The target was D-ribose pyranase: MLKTGILNPQILSLLSRVRHTNTIVIADRGFPFWSMIETIDISLIDDMPKVLDVLRAIREQSIFGKAWMAQEFLENNSQTIVDSFATAFERISLAHEPHEQFKKRVPHAIGLIRTGETIQYANIILESA

The starting nanobody was: EVQLVESGGGLVQPGGSLRLSCAASGRTSWVLSMAWYRQAPGKGRELVAGITSNGYTRYADSVKGRFTISRDNAKNTLYLQMNSLRPEDTAVYYCVATFNYFPGLSDWEGPENAYWGQGTLVTVSS

Predicted structure:
Amino acid sequence: MLKTGILNPQILSLLSRVRHTNTIVIADRGFPFWSMIETIDISLIDDMPKVLDVLRAIREQSIFGKAWMAQEFLENNSQTIVDSFATAFERISLAHEPHEQFKKRVPHAIGLIRTGETIQYANIILESA
Amino acid sequence: EVQLVESGGGLVQPGGSLRLSCAASGRTSWVLSMAWYRQAPGKGRELVAGITSNGYTRYADSVKGRFTISRDNAKNTLYLQMNSLRPEDTAVYYCVATFNYFPGLSDWEGPENAYWGQGTLVTVSS
């Protein structure tokens, strides 16, 4: 039994397969389903877990250099929410782009983790360093 | 939309100091990163220093220890304190803002959707 860190075996399996330039997705509750991508649905109820809970856990286990979020995240959320996400990225670079362009990256990801997050447009694509 | 107006450039002797300012207006609450670029005569634009909204700073090796970037979120103003100036620091200095979060210097290579000021001239000569 693992003593610390991520306990979820499907997430551990996904992270063990991540290589340089591979991407993974952390999705809010409303993000569309992509049938051709491995989806690890860990949502329990609204906001359990949150996107930032997953981001923090994954950041402790793997090194990511780049991230993307939708520009609509900036448009639809308070400054407090926007600042909390930026802080959680620490040294990971984050680009904002139109949601339609953001979604075009999703089929290239090796896996997607769905959360219960209720913040609008809170989906994150992470690229391994 | 973000508008940027630089000020504080001028003529200064080698070893002197100068403080550049950049006043930002418009959608400043969306600006997650700002930077100073410079362009010397006959050369391309180069990144000098960057700062994120939450305070991560990065500097080009050529200016480390001499320049300090800072940001006053209440005034929506970016600063560059330039100390120990050298003739090779002579350039037009540009303020740059982006909605992207760029904690590292290399992130600024080719930033998309960046907003640029008009520039302020700094001349370092005796």

All structures and outcomes here were computed, so each verdict reflects a predicted interface and not a measured affinity.

The first variant carried G104->Q in the binder's CDR3, where the glycine had made no consistent contact with the target. It outperformed the starting design in silico. Q104 formed a hydrogen bond to the backbone of target R91, and the binding pose shifted. Glycine has no side chain to offer, so the glutamine probably helped by extending a polar group to the target's main chain. This variant became the parent sequence, the design on which further swaps were made and against which they were judged.

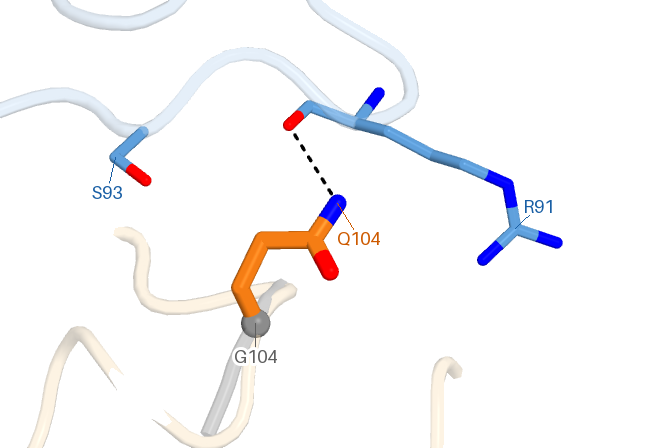
G104->Q beside target R91 and S93, with the old side chain in gray, the new one in orange and the target's residues in blue. Here and below, any dashes link polar atoms that lie close in one sampled model; a bond that most other predictions lack is treated as absent in the text.

Next came R58->W/D107->L. In CDR2, R58 had sat close to the like charge of target R91, while D107 in CDR3 had hydrogen-bonded to target S93. The pair was computed to be unfavorable and was dropped. W58 found no stable contact, and L107 rested against S93 without the hydrogen bond. Binder F99, F102 and P103 picked up contacts, but S29 lost its backbone bond to target Q79. Losing the polar partner for S93 may have outweighed any relief of charge repulsion, though the two swaps were not separated.

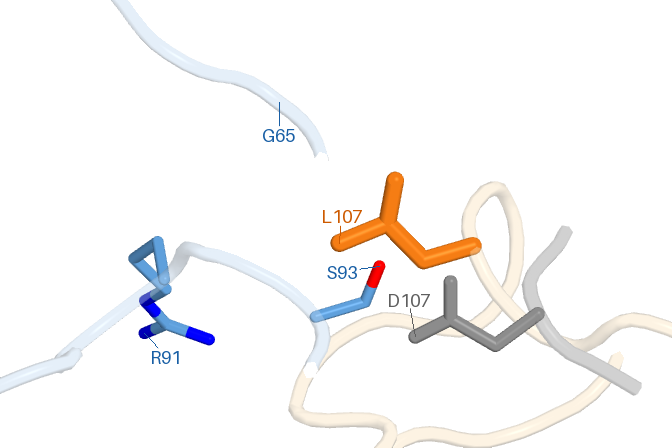
D107->L with target G65, R91 and S93.

F99->L/P103->Y changed two CDR3 residues, a phenylalanine that had packed against target L74 and a proline that had lain across target R91, I92 and S93. This variant underperformed the parent sequence by a wide margin in silico. It could not be placed reliably on the target, so there were no new contacts to interpret. Leucine offers less surface than phenylalanine, and tyrosine lacks the backbone restraint of proline, so either swap could have been responsible.

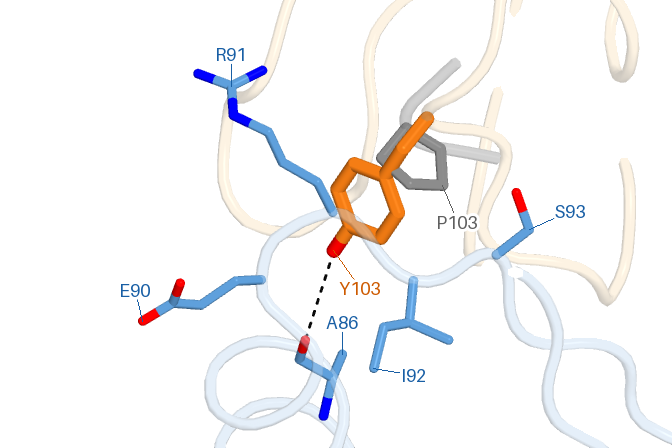
P103->Y with target A86, E90, R91, I92 and S93.

In S53->N/P103->I, the same proline was replaced along with a CDR2 serine that had only grazed target D83. The combination was predicted to impair binding severely, and no dependable pose emerged. Isoleucine is hydrophobic but cannot fix a loop's backbone as the proline ring does. Suspicion fell on the loss of P103, common to this variant and the previous one, although each had a second swap.

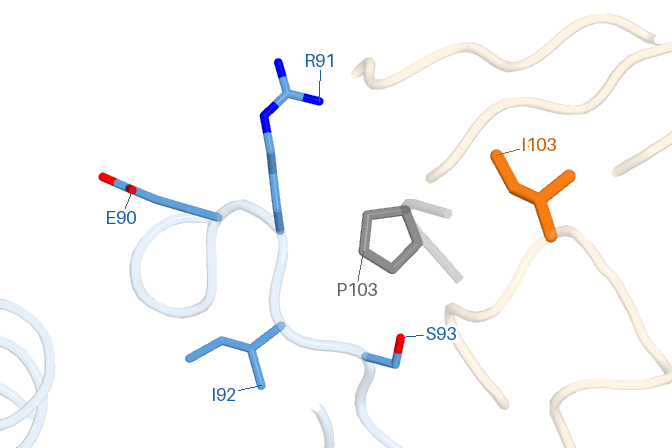
P103->I, overlaid on the parent sequence's pose, with target E90, R91, I92 and S93.

S29->F was a single swap in CDR1, at a serine whose backbone had hydrogen-bonded to target Q79. It was computed to be strongly unfavorable, leaving the nanobody without a convincing placement. A backbone bond does not require a particular side chain, so the old contact did not explain the result. Perhaps a large hydrophobic ring fitted poorly beside that target helix, or altered the shape of CDR1.

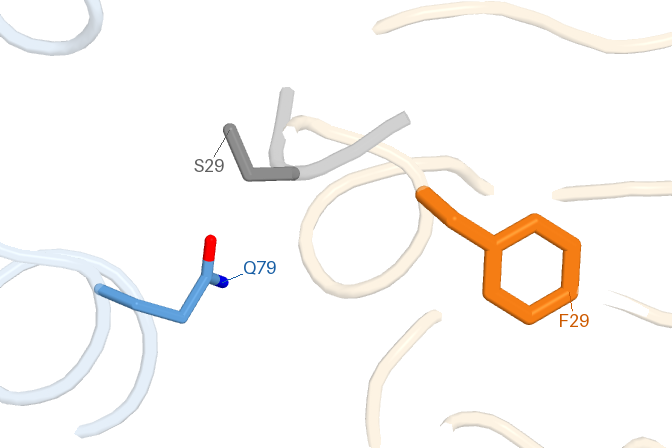
S29->F, overlaid on the parent sequence's pose, near target Q79.

S29->D put an aspartate at the same position facing target Q79. Predicted binding was essentially unchanged, and the parent sequence kept its serine. D29 made the same backbone hydrogen bond to Q79. Taken with the phenylalanine result, this suggested that a small polar side chain was acceptable here and that a negative charge added little.

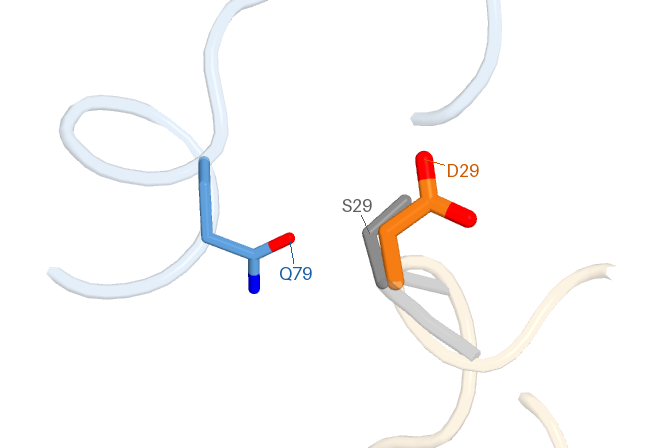
S29->D next to target Q79.

With R58->N, the CDR2 arginine near the positively charged target R91 was changed on its own. The swap was predicted to improve binding and was carried forward alongside Q104. N58 made only glancing contact with R91, while the backbone of binder P103 gained a hydrogen bond to that residue. The likely benefit was the removal of repulsion beside an arginine that CDR3 also engaged. The earlier tryptophan had removed the charge too, but it was much bulkier and had come with the loss of D107.

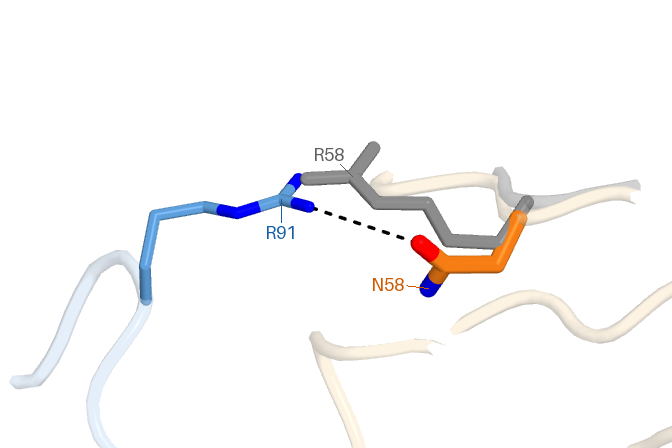
R58->N alongside target R91.

N100->Q lengthened a CDR3 side chain that had packed against target A95 and hydrogen-bonded to the backbone of target H96. In silico, it underperformed the updated parent sequence. Q100 retained both interactions, so the contacts alone did not account for the drop. One possibility is that the extra methylene made the same bond harder to form with relaxed geometry.

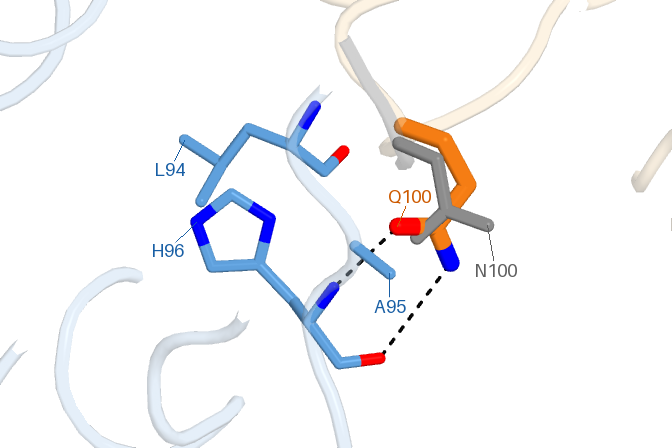
N100->Q with target L94, A95 and H96.

Y56->F removed the hydroxyl from a CDR2 tyrosine that had leaned on target E90 and R91. The computed effect was neutral, and the tyrosine stayed. F56 packed against the same two residues, which implied that the aromatic ring did the useful work against this target loop and that the hydroxyl was dispensable.

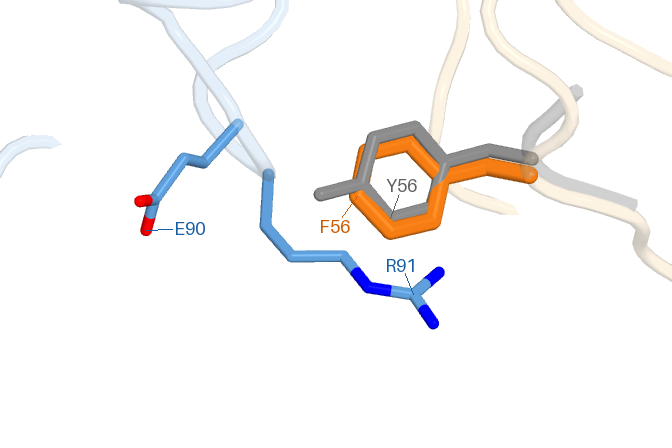
Y56->F beside target E90 and R91.

Two asparagines became leucines in N54->L/N100->L. N54 in CDR2 had just brushed target A86 and T87, whereas N100 had contacted target A95 and the H96 backbone. Binding was predicted to be greatly impaired, and the modelled complex was too uncertain to read. Leucine is close to asparagine in size, but its side chain cannot hydrogen-bond. That made position 100 a plausible cause, without excluding a contribution from position 54.

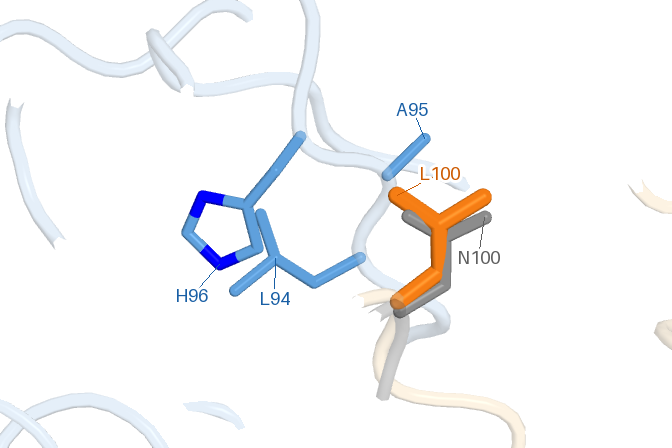
N100->L, superimposed on the parent sequence's pose, with target L94, A95 and H96.

S53->F/F102->Y combined a swap at the CDR2 serine lightly touching target D83 with one at a CDR3 phenylalanine that had no persistent target contact. This variant was computed to be favorable, and both swaps joined the parent sequence. F53 packed against D83 and A86 on a target helix, while Y102 still had no regular partner. Elsewhere, binder L32 came to rest on target A86, and binder N113 bonded to the backbone of target H96. In exchange, S29 lost its backbone bond to target Q79, and Y101 lost both a bond to the backbone of target A86 and its packing with target I92. The new ring covering the small alanine and its neighbor on the helix offered the simplest explanation, but neither swap was tested alone.

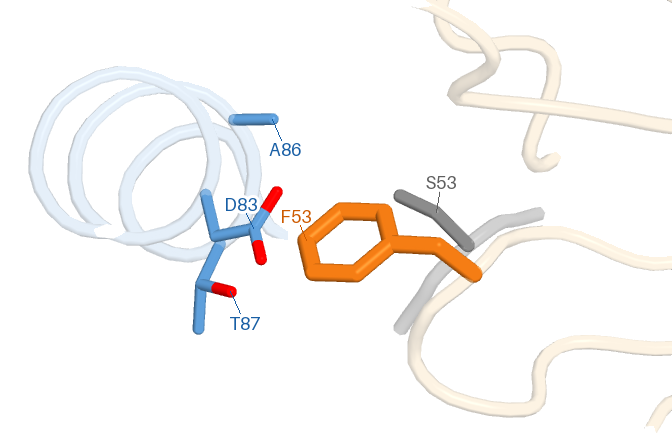
S53->F with target D83, A86 and T87.

On that background, N100->V replaced the asparagine that still lay against target A95 and bonded to the H96 backbone. It underperformed heavily in silico and gave no trustworthy pose. Valine branches close to the backbone and has no amide, so it could not have supplied the side-chain bond. Since glutamine had also fallen short, the position appeared to need both the polar group and the right reach.

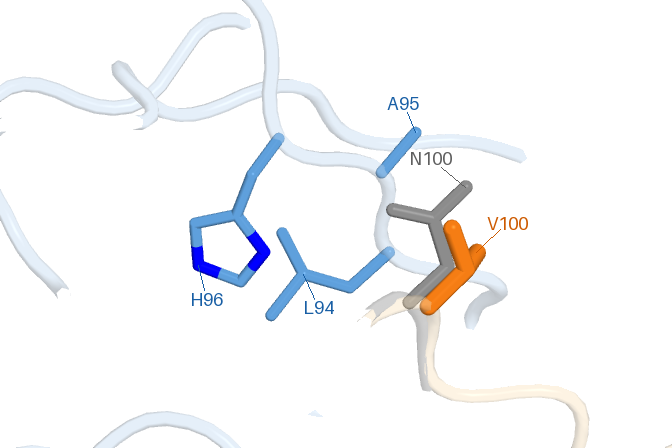
N100->V near target L94, A95 and H96.

N54->D/Y101->W altered one marginal residue and one central one. N54 now only skimmed target T87. Y101 in CDR3 had packed among target A86, F89, E90 and L94, hydrogen-bonded to the E90 backbone, and paired its own backbone with that of L94. The variant was computed to be highly unfavorable, and its position on the target was unresolved. The larger indole may not have fitted the tyrosine's site, although a new negative charge near a surface bearing target D83 and E90 could also have hurt.

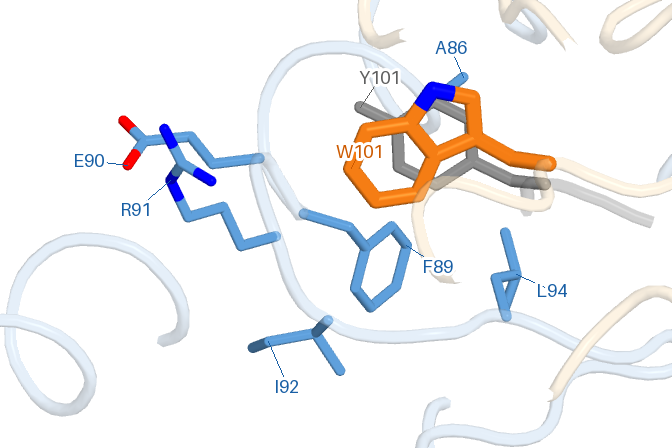
Y101->W with target A86, F89, E90, R91, I92 and L94.

Y101->L changed only that tyrosine, which had bridged the target's helix, loop and strand. The swap was predicted to impair binding sharply. L101 kept the packing with target A86 and L94 and the main-chain bond to L94, but no longer reached F89 or E90. Binder W30 and Q104 also lost their bonds to the backbones of target L74 and R91, respectively, and F53 came away from A86. The tyrosine therefore seemed to help seat all three CDRs as well as fill its own site.

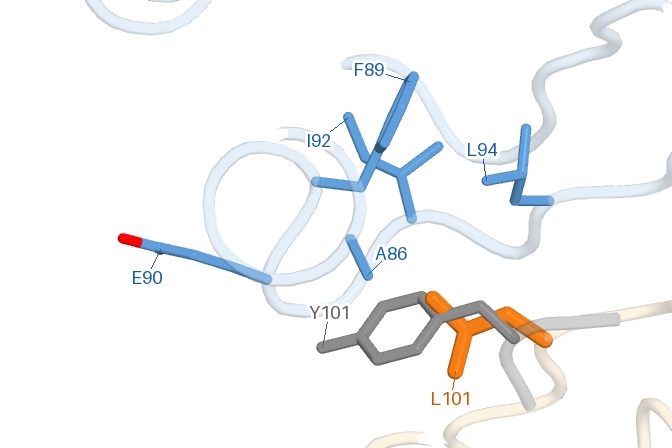
Y101->L among target A86, F89, E90, I92 and L94.

P103->W replaced the proline that had covered target R91, I92 and S93 and bonded to R91 through its backbone. The variant greatly underperformed the parent sequence in silico. W103 still packed against all three residues, and it hydrogen-bonded to S93 and the R91 backbone. However, Y101 lost its packing with target A86, and Q104 lost its bond to R91. The tryptophan probably made its contacts at the expense of the loop shape that its neighbors relied on.

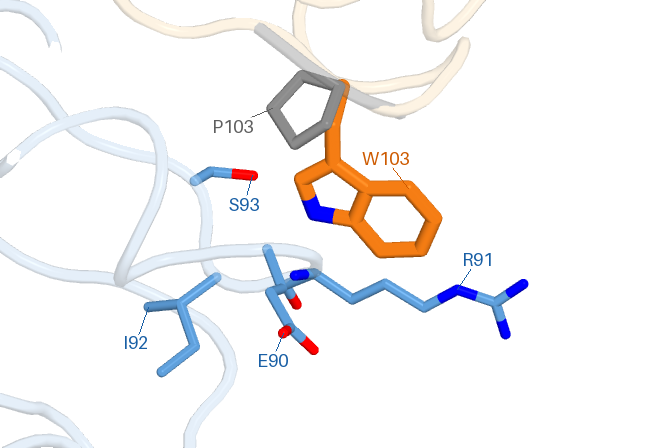
P103->W with target E90, R91, I92 and S93.

L32->N/N100->T involved the CDR1 leucine resting on target A86 and the CDR3 asparagine engaging target A95 and H96. Together the swaps were computed to be very unfavorable, with no credible binding mode. Asparagine at 32 would put a polar group against a nonpolar methyl, and threonine at 100 may have been too short to reach the H96 backbone. Their shares of the damage could not be told apart.

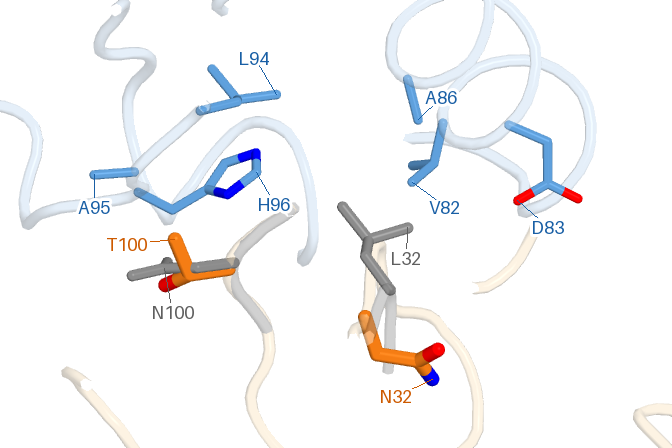
L32->N and N100->T with target V82, D83, A86, L94, A95 and H96.

Y101->S kept a hydroxyl but removed the ring that had contacted target A86, F89, E90 and L94. A large impairment in binding was predicted. The pose shifted, and S101 retained only the main-chain pairing with L94. Serine presumably could neither fill the space nor carry its hydroxyl as far as the E90 backbone.

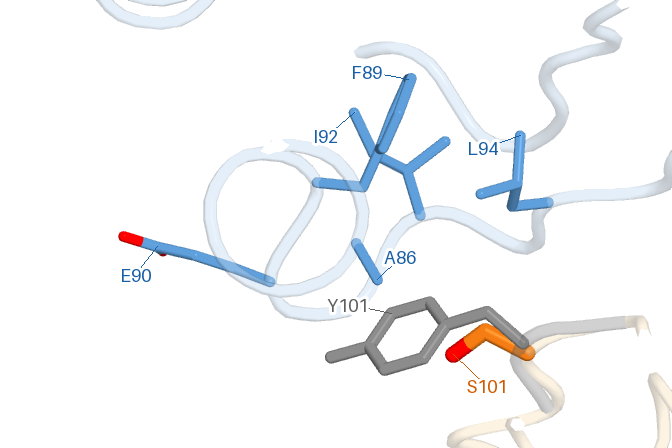
Y101->S with target A86, F89, E90, I92 and L94.

P103->N placed a small polar residue where the proline had spanned target R91 to S93. In silico it underperformed by a large margin. N103 hydrogen-bonded to the backbones of target E90 and I92 but packed only against R91. Binder S29 regained its backbone bond to target Q79, while Y101 stopped packing against E90. As with tryptophan, new hydrogen bonds did not compensate, which pointed to proline's shape and rigidity as the important properties.

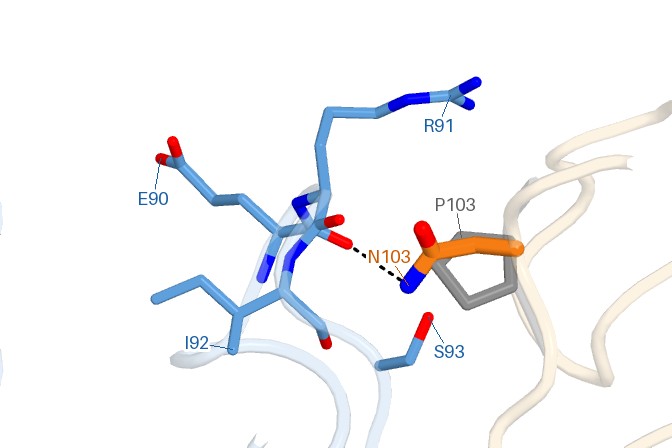
P103->N beside target E90, R91, I92 and S93.

The best design overall carried S53->F/R58->N/F102->Y/G104->Q. It far outperformed the starting nanobody in silico, and its interface was predicted with confidence.

Its sequence was: EVQLVESGGGLVQPGGSLRLSCAASGRTSWVLSMAWYRQAPGKGRELVAGITFNGYTNYADSVKGRFTISRDNAKNTLYLQMNSLRPEDTAVYYCVATFNYYPQLSDWEGPENAYWGQGTLVTVSS

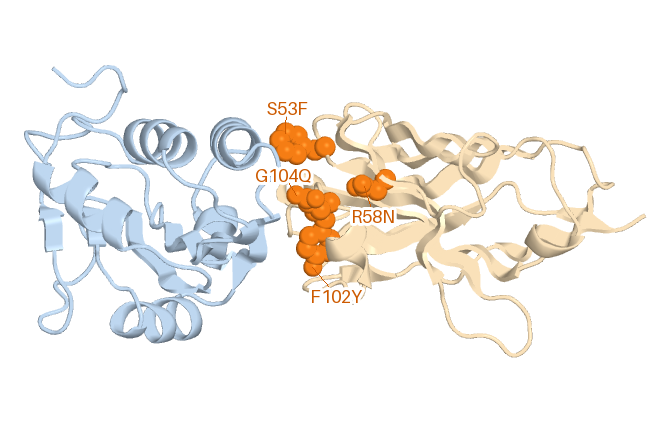
The whole final complex, with the target in pale blue, the binder in pale orange and the side chains that differ from the start as orange spheres.

For this target, the predictions favored a CDR3 lying along the loop and strand from target E90 to H96 and bonding repeatedly to their backbone. Its core was tyrosine at binder position 101 for packing and polar reach, asparagine at 100 for a short amide, and proline at 103 for shape. Glutamine at 104 added a bond to the target backbone, with F99, D107 and N113 making supporting contacts. Around that core, the favored design set hydrophobic side chains against the target's helices, with W30 on L74 and E75, L32 on A86, and F53 on D83 and A86. Binder position 56 accepted tyrosine or phenylalanine, 58 did best as a small neutral amide, and 29 tolerated serine or aspartate. The predictions argued against a positive charge at 58 facing target R91, a bulky ring at 29, and replacing N100, Y101 or P103, even with residues that kept or added hydrogen bonds.